Client: The target is a DUF2283 domain-containing protein from Ignisphaera: MSESVEREARRQLVVYLDELEHAFIRYDEISDTLYINLSNEEADETLLLENNIIVHVKNNRIIGLTILDLLRRVKEA

The starting nanobody, numbered sequentially, is: QVQLQESGGGLVQAGGSLRLSCAGSGRTSGVALMAWFRQAPGKEREFVSSISPSNGSTVYRDSVKGRFTIARDNAANAVYLQMNSLKPEDTAVYYCAAIGSSPHSLYWGQGTQVTVSS

Computed backbone of the complex, before any changes:
């Protein structure tokens, strides 16, 4: 703790570039949602971030991203 | 395919309470998170709360902490959002969502209206 403020540990996750290079990317117009699938493995952790990005994780490796309200974000930026 | 049906919305005075329900049907295995989102007129859809079906872990948007409680009924394949101390700014259509673990799909219910009058 305690004689000094511990520097907060930021969560670090790994991306394999070969998986990113071959990622499957799909946009769903009905829900305005972008899916980026890096691996078909079953996620062991799913993180729903406050900016409405969903991170799918397996063994500390990002295996997918789901981005809600994609075009709404772009138009309003 | 997961099918979601929300219920429990309505009109309530400020300070009141409502309990939303989300019933899941179809293929419900492989769901990594169940979540509630809301969208007020003219605003972006925003996260409200989530629960992990496997370990019960919960997350809340800061503005609802202490007022809203998410819970899962494993026997009923249902997720609930207990909303207490409601405020006019909680007025929105509330959506239930299921987030798949493989494939990483997102399924939405049709929404239920919550209106909080001052």
């Amino acid at each position: 703790m305690s004689e000094s403020v511990e520097r907060e540990a930021r969560r670090q996750l790994v991306v394999y570039l070969d998986e990113l290079e071959h990622a499957f990317i799909r946009y769903d117009e009905i829900s305005d949602t972008l899916y980026i699938n890096l691996s078909n493995e079953e996620a062991d952790e799913t993180l729903l971030l406050e900016n409405n990005i969903i991170v799918h994780v397996k063994n500390n490796r990002i295996i997918g991203l789901t981005i809600l309200d994609l075009l709404r974000r772009v138009k309003e930026a | 395919q997961v099918q979601l049906q929300e219920s429990g919305g309505g009109l309530v005075q400020a300070g009141g309470s409502l309990r939303l329900s989300c019933a899941g049907s179809g293929r419900t295995s492989g769901v990594a998170l169940m979540a509630w989102f809301r969208q007020a007129p003219g605003k972006e859809r925003e996260f409200v709360s989530s629960i992990s079906p496997s370990n019960g872990s919960t997350v809340y948007r800061d503005s609802v902490k202490g007022r809203f409680t998410i819970a899962r009924d494993n026997a009923a394949n249902a997720v609930y959002l207990q909303m207490n101390s409601l405020k006019p700014e909680d007025t929105a259509v509330y959506y239930c969502a299921a987030i798949g673990s493989s494939p990483h799909s997102l399924y939405w219910g049709q929404g239920t209206q919550v209106t909080v009058s001052s």

Consultant: Every structure and binding outcome here is computed, not measured.

Client: The first trial changes the nanobody's CDR3: Ser105 to Asp and Leu106 to Phe. Ser105 grazes target Tyr35, while Leu106 packs against target Tyr35, Ile54 and Leu68. What happens?

Consultant: The pair is predicted to impair binding, so the starting design remains the parent, the best so far. No reliable pose emerges. Phe may crowd that hydrophobic patch, though either substitution could be responsible.

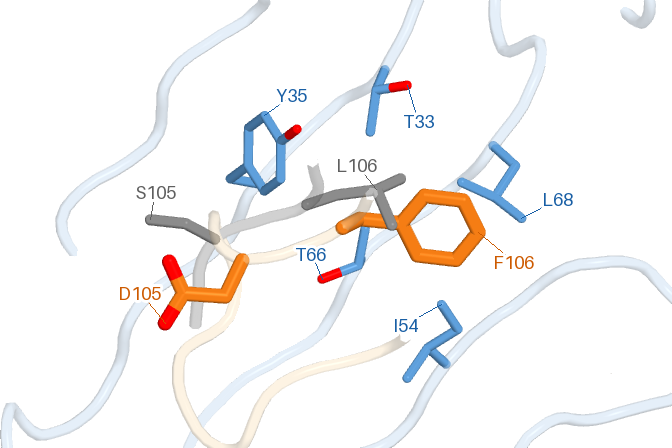
Leu106 to Phe and Ser105 to Asp near target Tyr35, Ile54 and Leu68, with old side chains gray, new ones orange and target residues blue. Dashes in these pictures mark polar contacts in a single prediction; a bond that most other predictions lack is treated as absent in the text.

Client: What about Ile99 to Pro, Ser102 to Gly and Leu106 to Ile, all in CDR3? Ile99 rests on target Ile54, Ser102 hydrogen-bonds to the Asn40 backbone and touches Glu42, and Leu106 covers its patch.

Consultant: These are also predicted to impair binding, and the placement is uncertain. Proline restricts a backbone and glycine loosens it, so the loop may change shape.

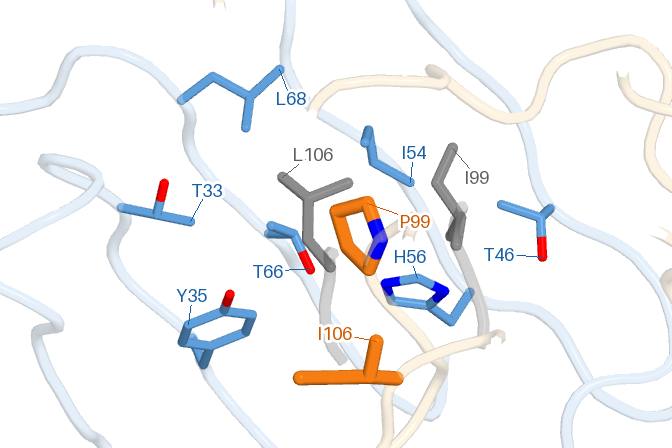
Ile99 to Pro and Leu106 to Ile near target Tyr35, Ile54 and Leu68.

Client: Next come Leu33 to Met and Ala35 to Gly in CDR1, with Ser105 to Leu. Leu33 contacts target Thr46 and Leu48, Ala35 brushes Leu48, and Ser105 brushes Tyr35.

Consultant: The prediction is impaired binding, with no dependable pose. Perhaps flexible Met and tiny Gly fit less snugly around target Leu48.

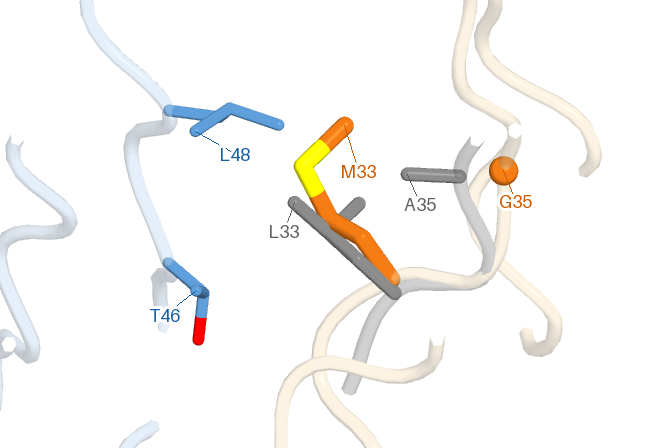
Leu33 to Met and Ala35 to Gly, overlaid on the parent's pose, near target Thr46 and Leu48.

Client: And Ile99 to Val with His104 to Pro? Ile99 meets target Ile54; His104, in CDR3, hydrogen-bonds to the Glu41 backbone and lies against His56 and Ile63.

Consultant: Predicted binding is about unchanged, and the parent stays. Val99 still reaches target Ile54, and Pro104 sits against Tyr35, Asn37 and His56. Nanobody Ser101 gains contact with His56 but loses its backbone hydrogen bond to Ala43. Gains and losses may cancel.

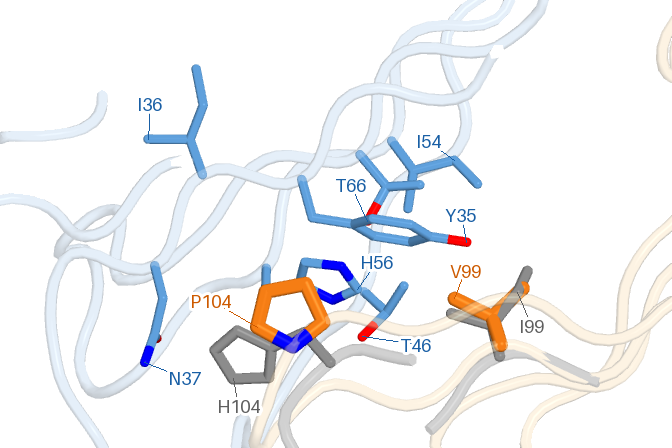
His104 to Pro and Ile99 to Val near target Tyr35, Asn37, Ile54 and His56.

Client: Suppose we take Leu33 to Phe, His104 to Asn and Leu106 to Lys? That replaces the side chains on target Thr46 and Leu48, on His56 and Ile63, and on the patch around Leu68.

Consultant: This set is predicted to impair binding and yields no trustworthy pose. Lysine's charge on a hydrophobic surface is a plausible cause, though not an isolated one.

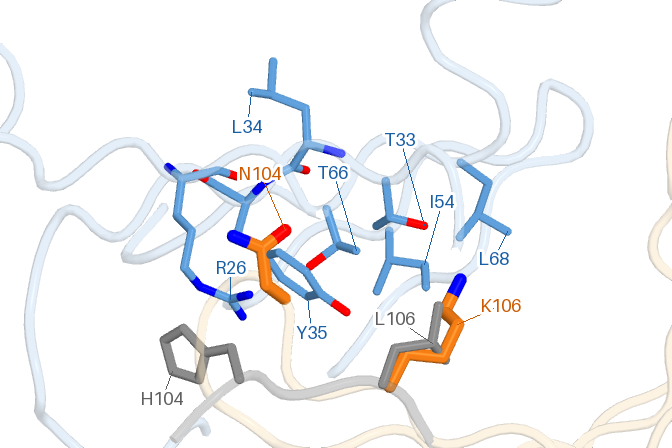
Leu106 to Lys and His104 to Asn, overlaid on the parent's pose, near target Tyr35, Ile54 and Leu68.

Client: How about Ser52 to Asp, Ser102 to Trp and Ser105 to Asp? Ser52, in CDR2, has no lasting contact; Ser102 meets target Asn40 and Glu42, and Ser105 skims Tyr35.

Consultant: Together they are predicted to improve binding, and all three enter the new parent. Trp102 spreads across target Asn37, Asn40, Glu41 and Glu42, Asp105 forms a salt bridge with Arg26, and Asp52 stays uninvolved. The broad ring and the charge pair probably help, in unknown shares. Asp105 also appeared in the first trial, which casts suspicion on Phe106 there.

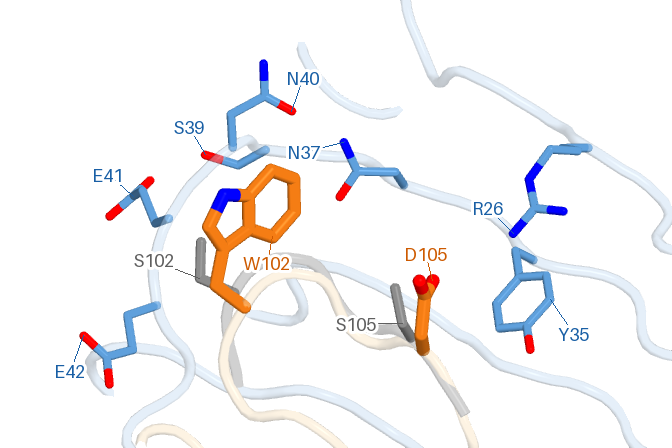
Ser102 to Trp and Ser105 to Asp near target Arg26, Asn37, Asn40, Glu41 and Glu42.

Client: On that parent, what of Gly100 to Thr, Asp105 to Thr and Leu106 to Phe? Gly100, in CDR3, grazes target His56, and Asp105 pairs with Arg26. Leu106 now hydrogen-bonds through its backbone to Tyr35 and touches Leu68.

Consultant: They are predicted to impair binding severely, leaving no reliable pose. Thr cannot form the salt bridge, and Phe may again be too bulky.

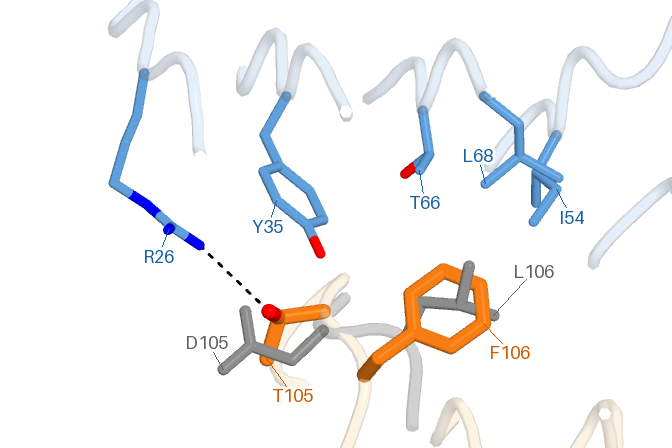
Leu106 to Phe and Asp105 to Thr near target Arg26, Tyr35 and Leu68.

Client: Then Ile99 to Glu and Leu106 to Met, where the old residues lean on target Ile54 and Leu68?

Consultant: Expect a large impairment of binding, with the pose unresolved. A carboxylate beside hydrophobic Ile54 seems costly, although Met106 may contribute.

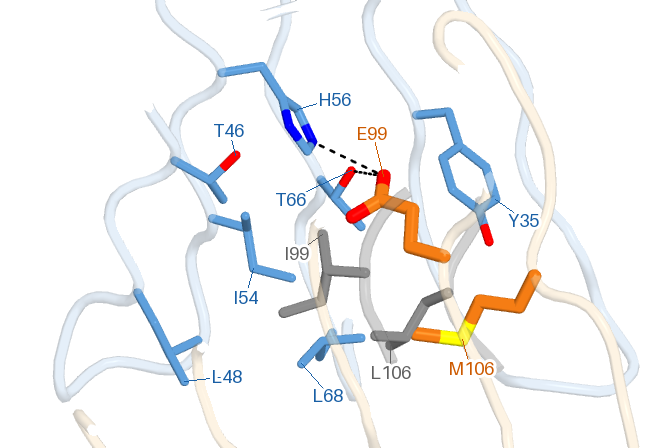
Ile99 to Glu and Leu106 to Met near target Ile54 and Leu68.

Client: What follows from Leu33 to Lys and Asp105 to Gly? Leu33 lies on target Thr46 and Leu48, and Asp105 bridges to Arg26.

Consultant: This is predicted to impair binding greatly, and no convincing complex forms. It likely suffers from adding charge at a nonpolar contact while removing a paired charge.

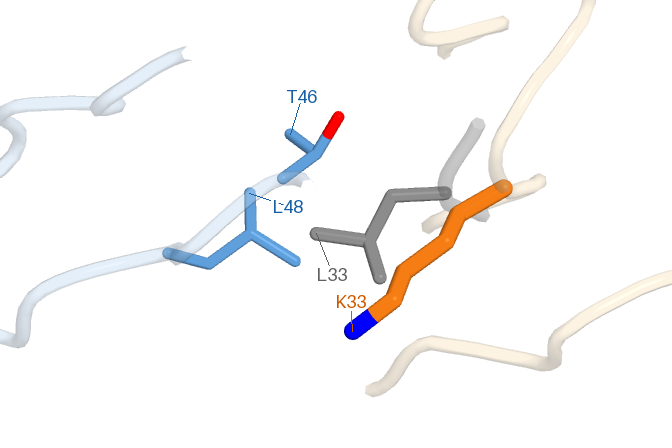
Leu33 to Lys near target Thr46 and Leu48.

Client: Another trial combines Leu33 to Asp, Ile99 to Leu and Gly100 to Asp. The originals touch target Thr46 and Leu48, Ile54, and, faintly, His56.

Consultant: The combination is predicted to impair binding. Asp33 hardly reaches Thr46 and Leu48, Leu99 covers both plus Ile54, and Asp100 finds no steady partner. Nanobody Ser101 trades its Glu42 contacts for packing on Ala43, while Asp62 and His104 gain hydrogen bonds to target Glu50 and Glu41. Those gains apparently fail to offset the losses.

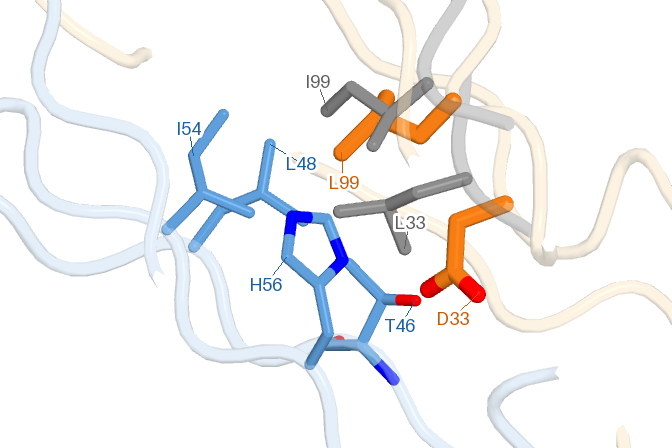
Ile99 to Leu and Leu33 to Asp near target Thr46, Leu48 and Ile54.

Client: And His104 to Pro with Leu106 to Val? His104 rests on target His56 and Ile63; Leu106 has its backbone bond to Tyr35 and its contact with Leu68.

Consultant: This pair is predicted to improve binding and becomes the parent. Pro104 keeps the His56 contact, and Val106 keeps both of leucine's interactions. The contacts don't explain the gain; proline may stiffen the loop, and valine favors an extended backbone. Pro104 was in an unchanged variant earlier, so neither earns sole credit.

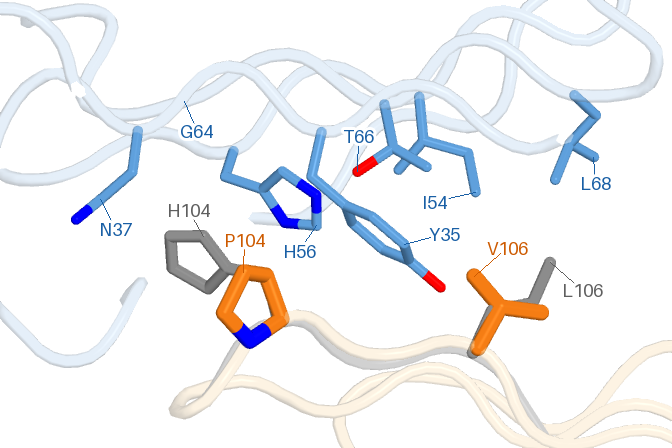
His104 to Pro and Leu106 to Val near target Tyr35, His56 and Leu68.

Client: Now Gly100 to Pro and Val106 to Gly? Gly100 just reaches target His56, and Val106 holds Tyr35 and Leu68.

Consultant: Binding is predicted to be heavily impaired, with no settled pose. Glycine has no side chain to offer Leu68, and proline may distort the loop.

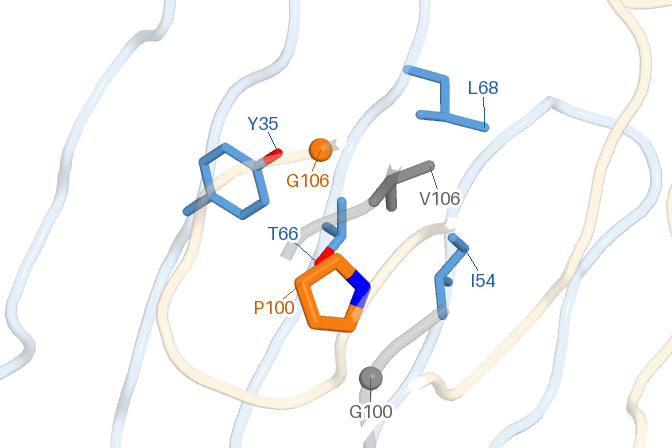
Val106 to Gly and Gly100 to Pro near target Tyr35 and Leu68.

Client: What about Ala35 to Ser, where Ala skims target Leu48, and Asp105 to Gln, where Asp pairs with Arg26?

Consultant: They are predicted to impair binding. Ser35 still skims Leu48, and Gln105 hydrogen-bonds to target Arg26 and Tyr35. Nanobody Val106 loses Leu68, and Lys43 loses a backbone hydrogen bond to Arg72. Neutral hydrogen bonds seem a poor replacement for the salt bridge.

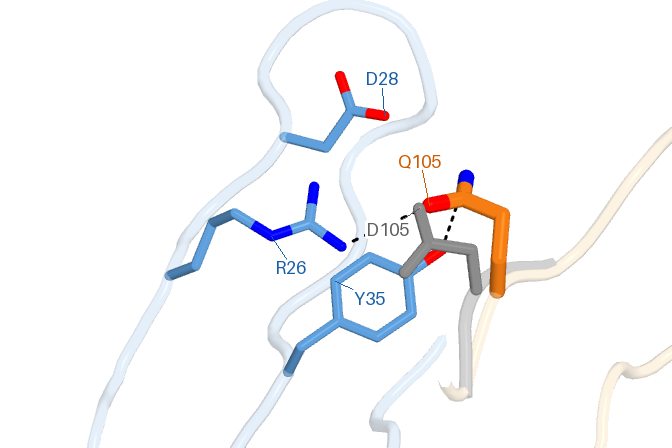
Asp105 to Gln near target Arg26 and Tyr35.

Client: Consider Leu33 to Asn and Pro104 to Gln. In this parent they contact target Thr46 and His56, respectively.

Consultant: A steep impairment of binding is predicted, and the pose is unclear. Both swap nonpolar side chains for amides, which may pack poorly here.

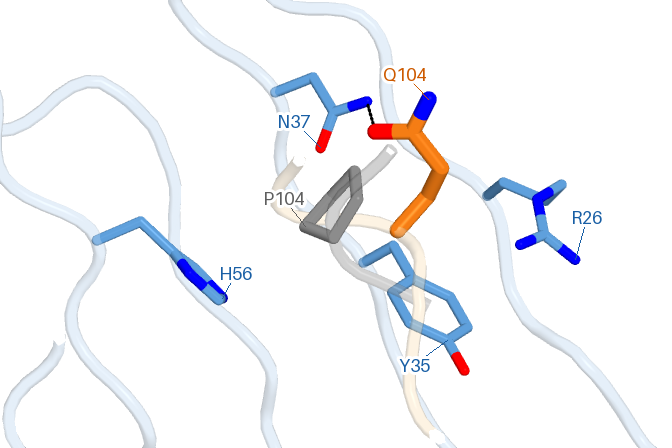
Pro104 to Gln near target Tyr35, Asn37 and His56.

Client: How do Ala32 to Ser, Ser101 to Gly and Asp105 to Gly fare? Ala32, in CDR1, touches target Thr46. Ser101, in CDR3, packs and hydrogen-bonds with Glu42 and pairs backbones with Ala43. Asp105 engages Arg26.

Consultant: They are predicted to impair binding sharply, without a credible pose. The glycines remove two polar anchors and probably slacken the loop.

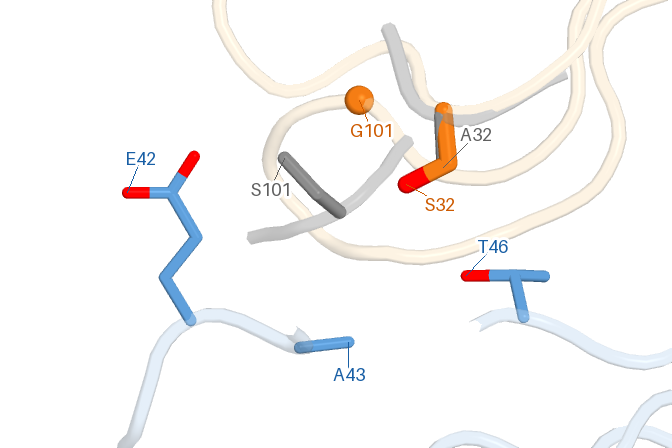
Ser101 to Gly and Ala32 to Ser, overlaid on the parent's pose, near target Glu42, Ala43 and Thr46.

Client: And Ala35 to Leu, Thr58 to Leu and Ile99 to Tyr? Ala35 grazes target Leu48, Thr58 in CDR2 has no regular partner, and Ile99 meets Ile54.

Consultant: These too are predicted to impair binding greatly, with no firm placement. Leu35 and Tyr99 may overfill the space around target Leu48 and Ile54.

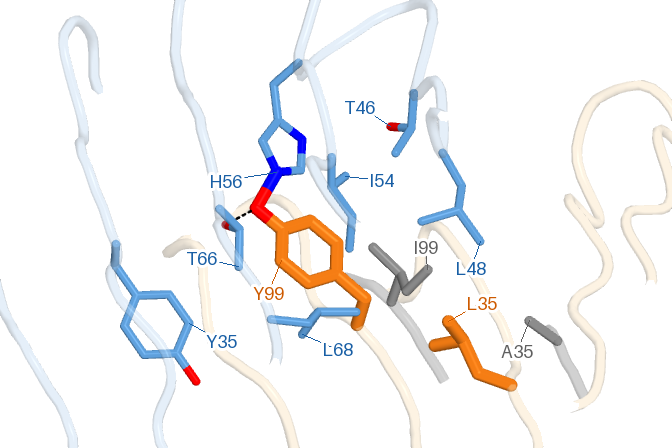
Ile99 to Tyr and Ala35 to Leu near target Leu48 and Ile54.

Client: What of Ala32 to Val, Leu33 to Glu and Ser101 to Ile? The first two sit on target Thr46, the third on Glu42 and Ala43.

Consultant: The set is predicted to impair binding severely, and the nanobody docks differently. Val32 has no steady contact, Glu33 brushes target His56, and Ile101 makes a backbone hydrogen bond to Asn37. Disturbing two anchoring regions together probably undoes the original pose.

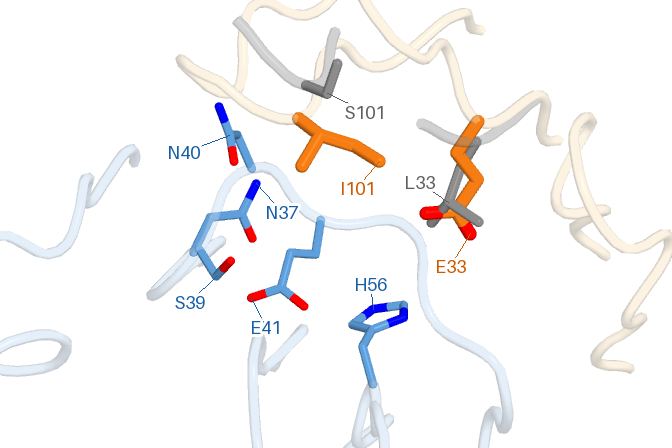
Ser101 to Ile and Leu33 to Glu, with the parent overlaid on the new pose, near target Asn37 and His56.

Client: Then Ser57 to Trp and Ser101 to Asn? Ser57, in CDR2, has no stable contact, while Ser101 holds target Glu42 and Ala43.

Consultant: Impaired binding is the prediction. Asn101 preserves serine's interactions and Trp57 reaches target Val5, but nanobody Val106 loses Leu68. A small shift may cost that packing, though the cause is unclear.

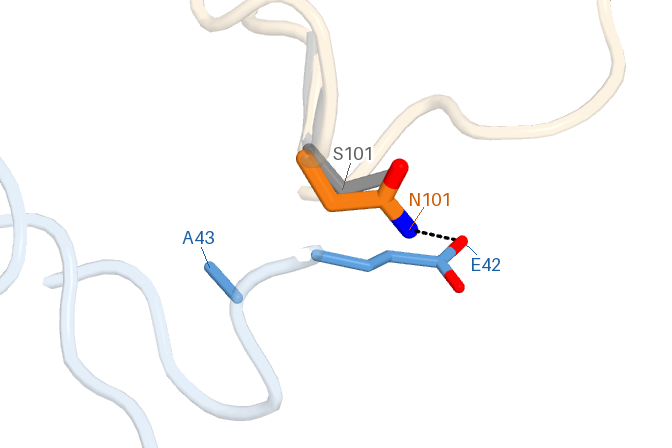
Ser101 to Asn near target Glu42 and Ala43.

Client: What about Val31 to Ile in CDR1 and Ser54 to Lys in CDR2? Neither old residue consistently touches the target.

Consultant: The pair is predicted to improve binding and is carried forward. Neither new residue makes steady contact, and nanobody Lys43 loses its backbone hydrogen bond to target Arg72, so contacts don't explain the gain. Lysine might complement this acidic target from a distance.

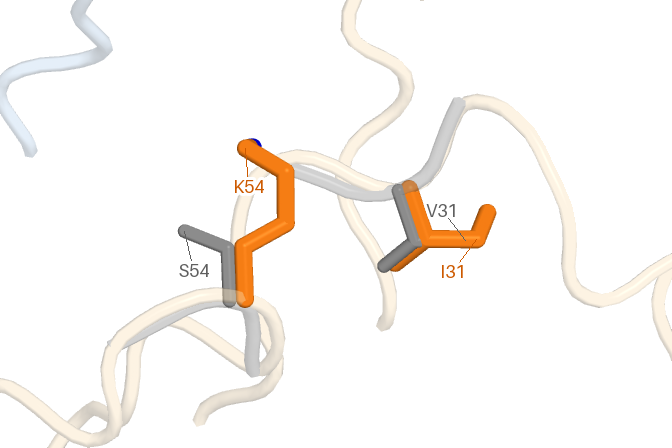
Val31 to Ile and Ser54 to Lys, with no target residue close enough to be drawn.

Client: Which design is best overall?

Consultant: That one, with a confidently modelled interface and predicted binding far better than the start's. It carries Ile31, Asp52, Lys54, Trp102, Pro104, Asp105 and Val106: QVQLQESGGGLVQAGGSLRLSCAGSGRTSGIALMAWFRQAPGKEREFVSSIDPKNGSTVYRDSVKGRFTIARDNAANAVYLQMNSLKPEDTAVYYCAAIGSWPPDVYWGQGTQVTVSS

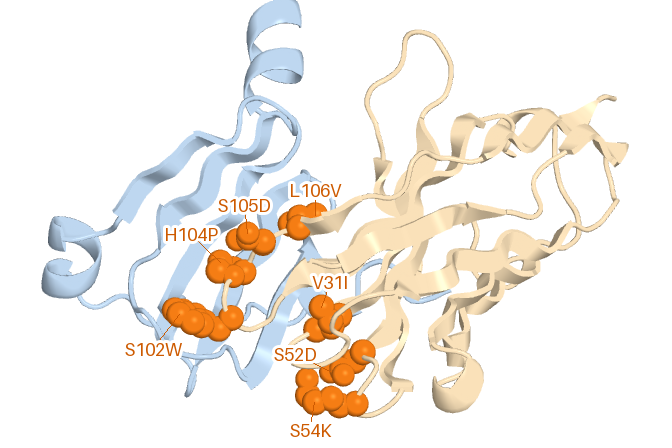
The final complex, with the target pale blue, the nanobody pale orange and side chains that differ from the start as orange spheres.

Client: So what does this target want from a binder?

Consultant: The predictions favor nonpolar side chains of modest size against its strands: nanobody Ala32 and Leu33 on target Thr46, Ile99 on Ile54, Pro104 on His56, and Val106 on Leu68, its backbone bonded to Tyr35. Framework Phe37, Phe47 and Trp108 complete the cover of target Leu48 and Leu68.

Around that core, they favor a small polar residue at 101 for target Glu42 and Ala43, a broad aromatic at 102 over Asn40 to Glu42, and an acid at 105 facing Arg26. Framework Arg45 adds a salt bridge to target Asp69 and a backbone hydrogen bond to Asn52.

They disfavor charge at 33, 99 or 106, large aromatics at 99 or 106, replacing Gly100, new glycines in CDR3, and giving up the Arg26 salt bridge. Since substitutions always came in groups, each of these preferences is an inference.